# Mutating a minibinder against a Lachnospiraceae restriction endonuclease

The target was a restriction endonuclease from Lachnospiraceae, possibly a single domain of it.

Target sequence: MDGLQFEHRCAELLRYRGFHKVAVTKGSGDQGVDILAQKNGIKYGIQCKYYSYPVGNKAIQEAYAGADFYDCDVAMVMTNSTFTRQARELADKLGVELWEHCSPNGSSSVISRLMRIFNLFS

Starting binder: DKIIEIIRELIEIMEFYEELKRFFEEIIEKYKKKGDRRAVRKFKRIKERVLRALEKEMERAARELERLL

Co-folded model of the target and the binder:
Amino acid sequence: MDGLQFEHRCAELLRYRGFHKVAVTKGSGDQGVDILAQKNGIKYGIQCKYYSYPVGNKAIQEAYAGADFYDCDVAMVMTNSTFTRQARELADKLGVELWEHCSPNGSSSVISRLMRIFNLFS
Amino acid sequence: DKIIEIIRELIEIMEFYEELKRFFEEIIEKYKKKGDRRAVRKFKRIKERVLRALEKEMERAARELERLL
């Protein structure tokens, strides 16, 4: 799994979670946003981090700036890993959403099905 | 008995979630008509934060339900 593959997996997870207009940004000049998406009339600028170690403050700062550049309402960081305490504190102060332990869509559990049903109503 | 309580809790949270969506949409539309872009952005961020918190509660309840089934 590389970072590009992870970005596409994150896009699939977002669609499964009821986000729409999900677009993976490509090429140079992405300004720290890997995915643009919307939910409930809210535009998200999303950065994906595929790390073997916890995500630090730098990713939070990059996502915040990138979301502002793309005129998004909310910045988000999605990672397969976790976040450092300092990153969580910074994200809380800046209003950056954090999704950790983003795994493949290998779950057909009750949780997944309830979230799918919920998405049909949103 | 626990299962029924969790299902009832999920239904109540889902109903409240939809009510809050309508509430925030009305407020955001009000400030859009005033041309107040700062207020629109502020209420969109509050809306996202509140709705996300309810989503986390639903995820927790659904996870517990899954463990009991």

All structures were predicted, and every outcome rests on scoring their interfaces, not on measurement.

## 1. M14K/R45Q

M14K/R45Q ranked far higher than the starting binder and became the parent. In the binder's first helix, K14 lay against target F118 as methionine had. In the second helix, R45 had only grazed target D73, whereas Q45 hydrogen-bonded to its backbone. Binder R49 also gained a salt bridge to target D92, while binder M58 left target F118. The new polar contacts may have helped, but neither mutation was tested alone.

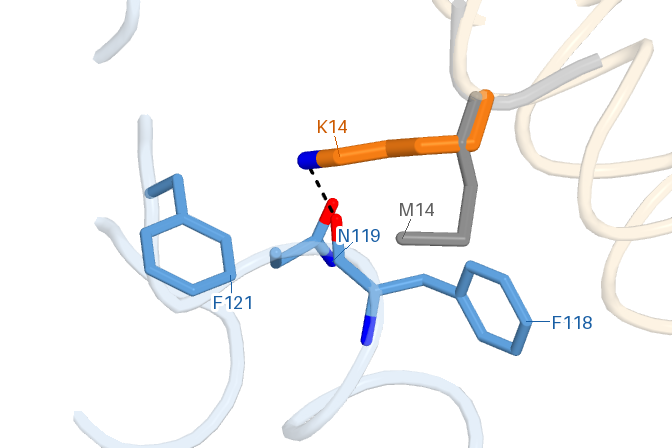
M14K beside target F118, N119 and F121, with the old side chain in gray, the new one in orange and target residues in blue. These views use one predicted model apiece and draw its polar contacts as dashes; the text counts only contacts that most of the models share.

## 2. R41K

The predicted effect of R41K was negative, and it was dropped. In the second helix, arginine had formed salt bridges to target D71 and D73 and hydrogen bonds to the backbone of D71 and C72. Lysine kept the salt bridges but lost the D71 backbone bond and the packing against D73. This acidic loop seemed to favor arginine's broad guanidinium group over charge alone.

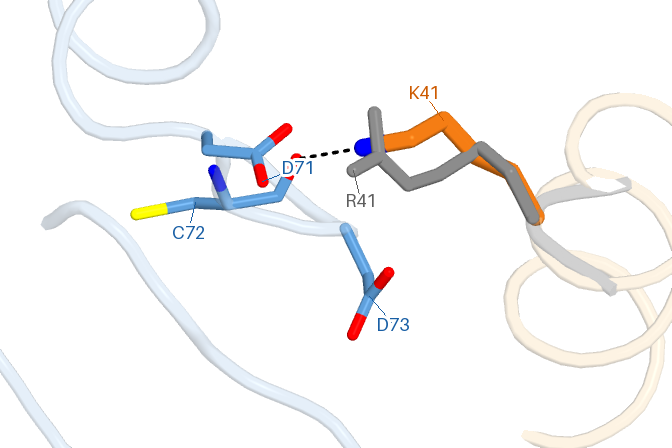
R41K with target D71, C72 and D73.

## 3. E55Y/E66P

E55Y/E66P was far inferior by the score and was discarded. In the parent's second helix, E55 had paired with target K39 and E66 had rested on target V110. The variant could not be placed reliably, so its contacts were unknown. Tyrosine removes the charge facing K39 and proline tends to break helices; either could have been responsible.

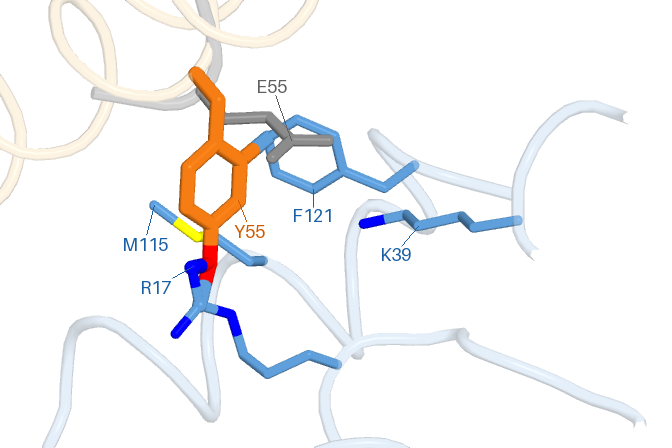
E55Y with target R17, K39, M115 and F121.

## 4. A62L

A62L left the ranking essentially unchanged and was not kept. Late in the second helix, alanine had touched target I111, while leucine reached L114, M115 and F118 on the same target helix. This hydrophobic surface accommodated the larger side chain, but the contacts did not explain why no gain followed.

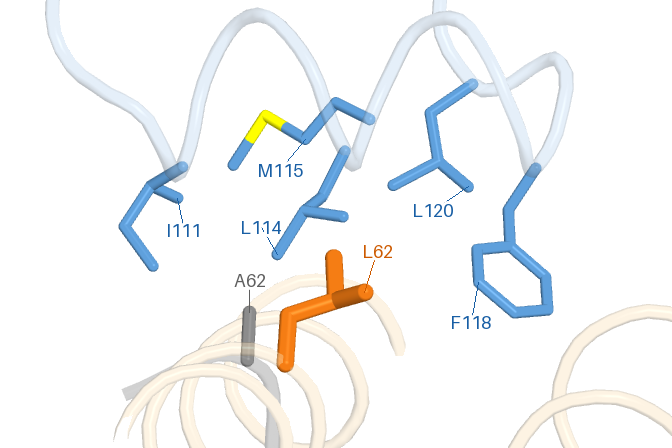
A62L with target I111, L114, M115, F118 and L120.

## 5. I7S

I7S was predicted to destabilize the complex, so the parent stayed. Neither residue at this first-helix position made consistent contact with the target, leaving no direct explanation. Serine might have weakened the binder's own helix or core.

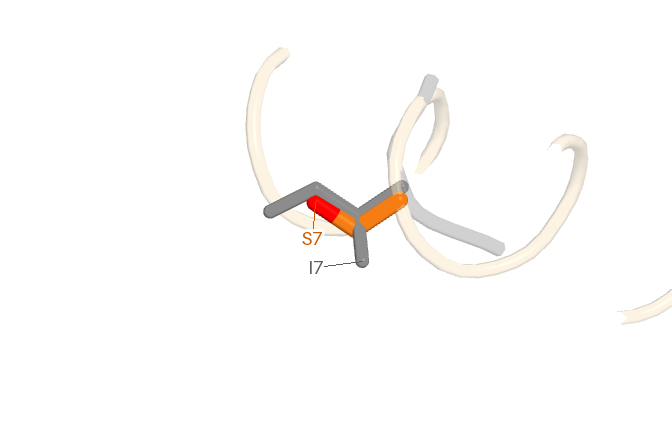
I7S, with no target residue near enough to be drawn.

## 6. L51V

L51V ranked far lower and was rejected. Leucine, midway along the second helix, had leaned against N40 in a target loop, and the valine variant yielded no dependable binding arrangement. Valine is shorter, β-branched and less suited to helices, so it may have compromised both that contact and the helix presenting it.

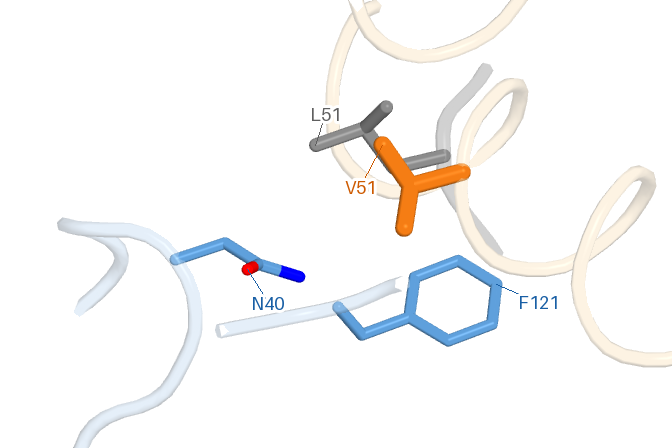
L51V with target N40 and F121.

## 7. L10I/E59D/E66A

L10I/E59D/E66A was expected to reduce affinity and was set aside. Binder I10 still touched target F118, and D59 preserved glutamate's salt bridge to target R17 and its contact with M115. Binder A66, however, gave up target V110 and only brushed I111, and the bridge from binder R49 to target D92 disappeared. These losses could account for the decline, though no single mutation could be blamed.

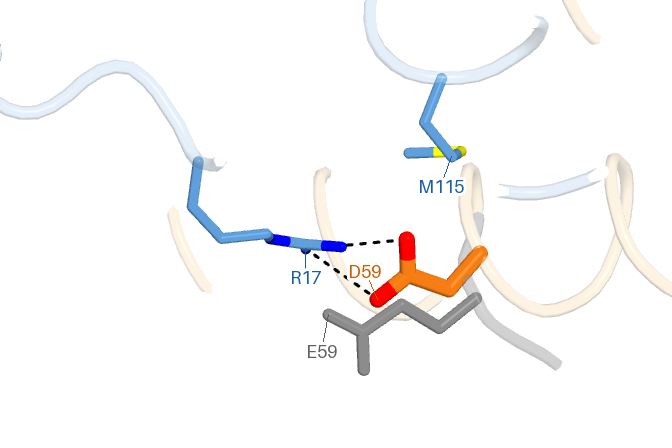
E59D with target R17 and M115.

## 8. E55D

The predicted effect of E55D was strongly negative, and the parent was retained. Aspartate formed a salt bridge to K39 on a target strand just as glutamate had, so the contacts did not explain the drop. Glutamate's longer reach or greater helix preference may have mattered more than charge alone.

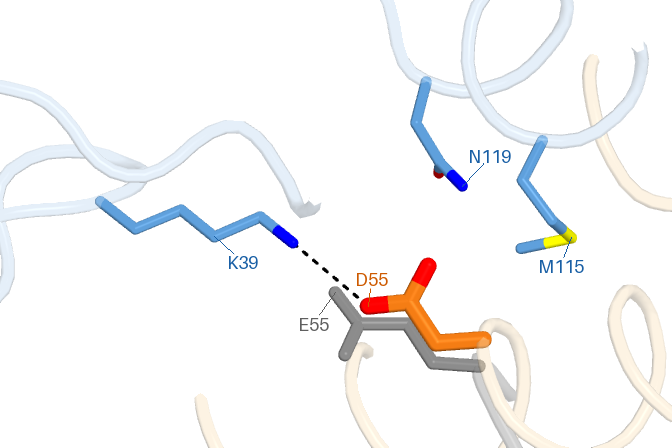
E55D with target K39, M115 and N119.

## 9. E48H

E48H was predicted to stabilize the complex greatly and became the parent. Glutamate in the second helix had sat against target strand residues I42, Y44 and V74, hydrogen-bonding to Y44 but lying near the like-charged E97. Histidine lost I42, kept Y44 and V74, and both contacted and hydrogen-bonded to E97. Binder K44 also gained a bond to the backbone of target G41. Replacing a repulsive acid with a hydrogen-bond donor was the likely source of the gain.

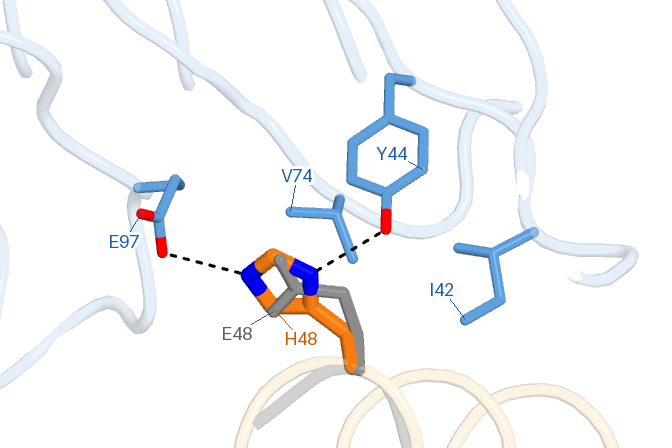
E48H with target I42, Y44, V74 and E97.

## 10. R63K

R63K scored about level with the parent and was not adopted. Arginine, late in the second helix, had lain against target I111, whereas lysine found no lasting partner. That contact apparently contributed little.

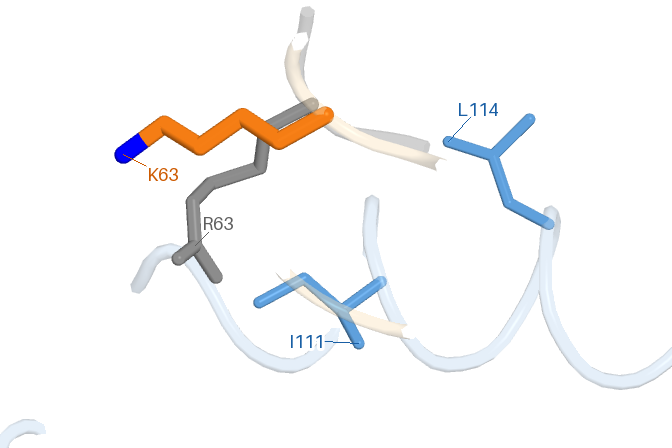
R63K with target I111 and L114.

## 11. K44I/M58Q

K44I/M58Q was expected to reduce affinity sharply and was dropped. Binder I44 still touched target I42 and D73 but could not supply lysine's salt bridge to D73 or hydrogen bond to the G41 backbone. Nearby, binder R41 lost part of its hold on the acidic loop. Further along the helix, methionine had met target F118 and L120, while Q58 put a polar amide among M115, L120 and F121. Both mutations seemed mismatched to their surroundings, but their shares were unresolved.

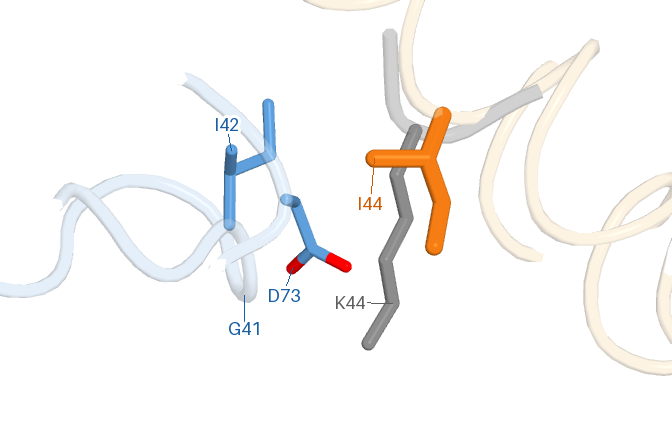
K44I with target G41, I42 and D73.

## 12. R41Y/K47Y/E55Y

R41Y/K47Y/E55Y ranked far below the parent and went no further. Binder R41 had engaged the target's acidic loop, K47 had touched target N40 and I42 and bonded to the N40 backbone, and E55 had paired with target K39. With tyrosines in their place, the prediction settled on no trustworthy complex. Removing these charged anchors together was a plausible cause.

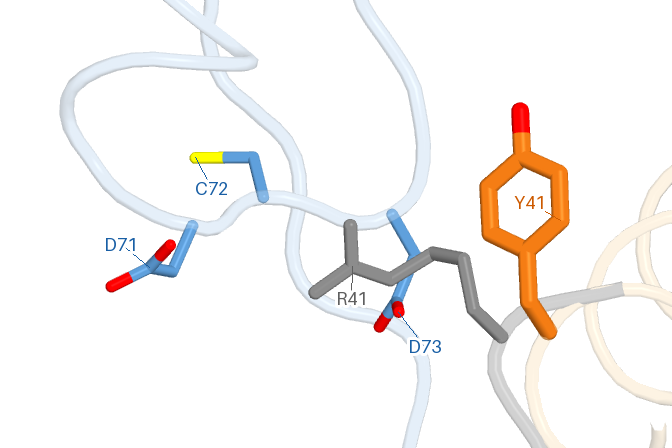
R41Y with target D71, C72 and D73.

## 13. L10M/K14S/E18V

L10M/K14S/E18V had a roughly neutral predicted effect, and the parent carried on. Within the first helix, M10 touched target F118 as leucine had, and position 18 stayed clear of the target. K14 had lain against target F118 and N119; S14 kept F118 and hydrogen-bonded to its backbone. This helix appeared fairly tolerant, although opposing effects could have cancelled.

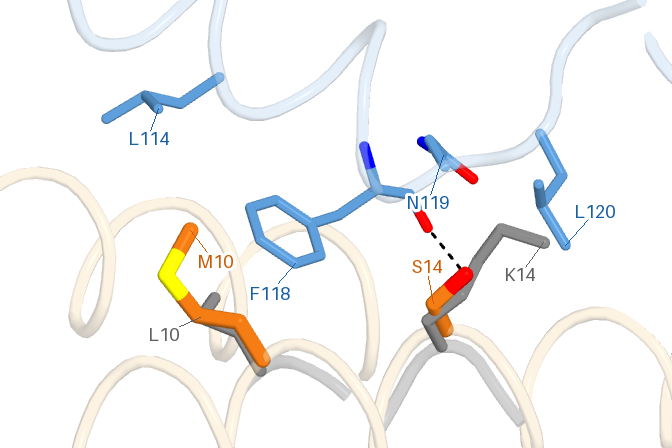
K14S and L10M with target L114, F118, N119 and L120.

## 14. K47Y/A62L

K47Y/A62L was inferior by the score and was not kept. Binder Y47 stayed against target N40 and I42 but lost lysine's bond to the N40 backbone, and binder Y17 and L51 also let go of N40. Binder L62 pressed against target I111, L114 and M115, which alanine had only skimmed. Since A62L alone had been neutral on an earlier parent, disruption around N40 by K47Y was the likelier cause.

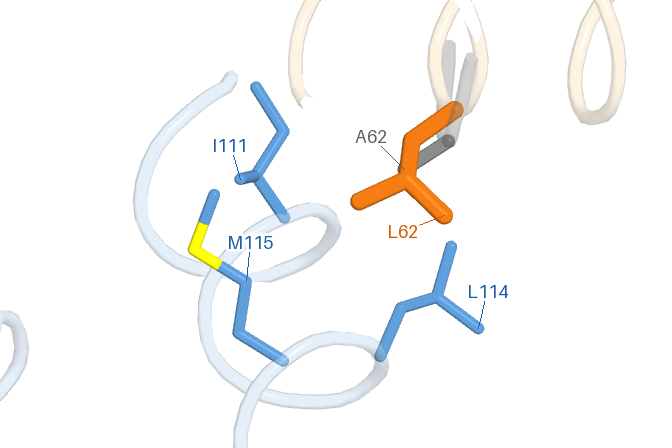
A62L with target I111, L114 and M115.

## 15. I7S/E59D/A62L

I7S/E59D/A62L was expected to enhance affinity and became the parent. Binder S7 settled against target F118, which isoleucine had scarcely reached, and D59 maintained the salt bridge to target R17. Binder L62 replaced alanine's glancing contacts with packing against target L114 and L120. Binder E55 and M58 also gained target F121, and binder L65 gained F118.

A better fit around this hydrophobic patch may explain the gain, but no mutation could be credited individually. Earlier, I7S alone had ranked lower, A62L alone had been neutral, and E59D had been part of a lower-ranked variant, so their value seemed to depend on context.

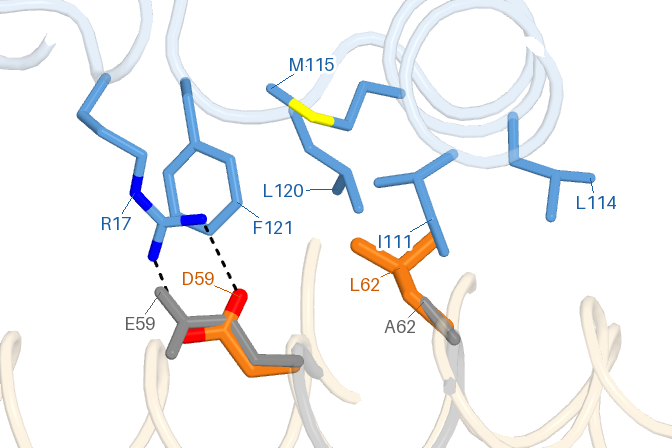
A62L and E59D with target R17, I111, L114, M115, L120 and F121.

## 16. K14F

K14F was predicted to destabilize the complex and was rejected. In this parent, lysine had touched target N119 and L120 and hydrogen-bonded to the N119 backbone. Phenylalanine met target F118 instead, and the binder shifted. Binder S7 left F118, binder Y17 lost its bond to target N40, and binder R41 lost its bond to the target D71 backbone. A bulky ring unable to donate a hydrogen bond may have unsettled these distant contacts too.

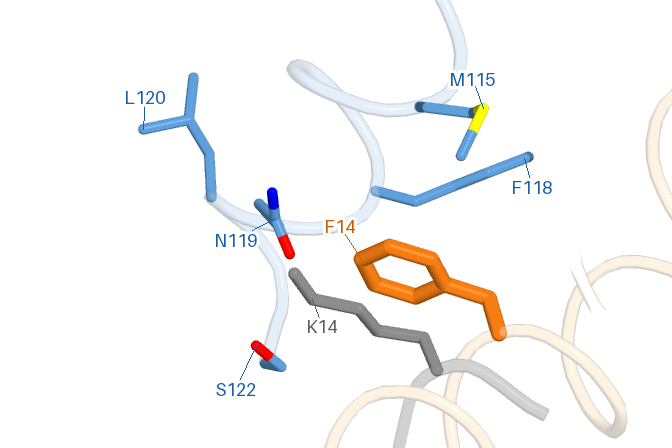
K14F with target M115, F118, N119, L120 and S122.

## Final design and target preferences

The best design carried I7S/M14K/R45Q/E48H/E59D/A62L. It ranked far higher than the start, and its interface was predicted with confidence.

Final binder: DKIIEISRELIEIKEFYEELKRFFEEIIEKYKKKGDRRAVRKFKQIKHRVLRALEKEMDRALRELERLL

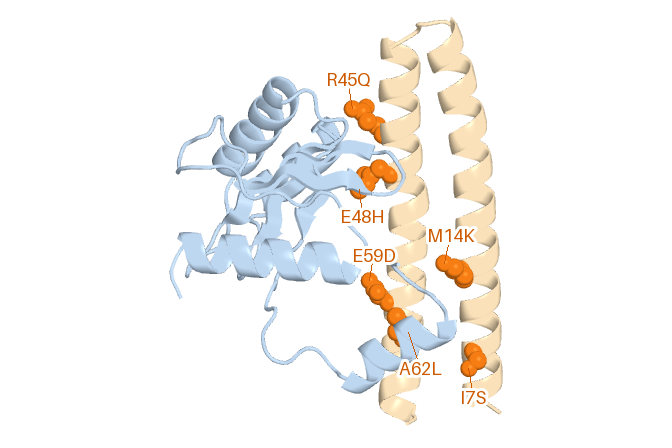
The final complex, with the target in pale blue, the binder in pale orange and side chains that differ from the start as orange spheres.

At the target's acidic D71–D73 loop, the predictions favored arginine at binder position 41, supported by K44 and Q45. Beside target Y44 and E97 they favored histidine over glutamate at position 48, the clearest gain from a single mutation. Around target K39 and N40 they favored keeping binder K47, L51 and E55, where even conservative shortening at 51 or 55 was costly.

The target's hydrophobic stretch from V110 to F121 was covered by binder L10, I11, M58, L62 and L65, although leucine at 62 featured in a gain only in combination. Either acid at position 59 could pair with target R17, and position 14 accepted lysine or, alongside other mutations, serine. The predictions argued against phenylalanine at 14 and against variants that traded the charged anchors at 41, 44, 47 or 55 for aromatic or aliphatic side chains. Proline at 66 was suspect as well, though never tested alone.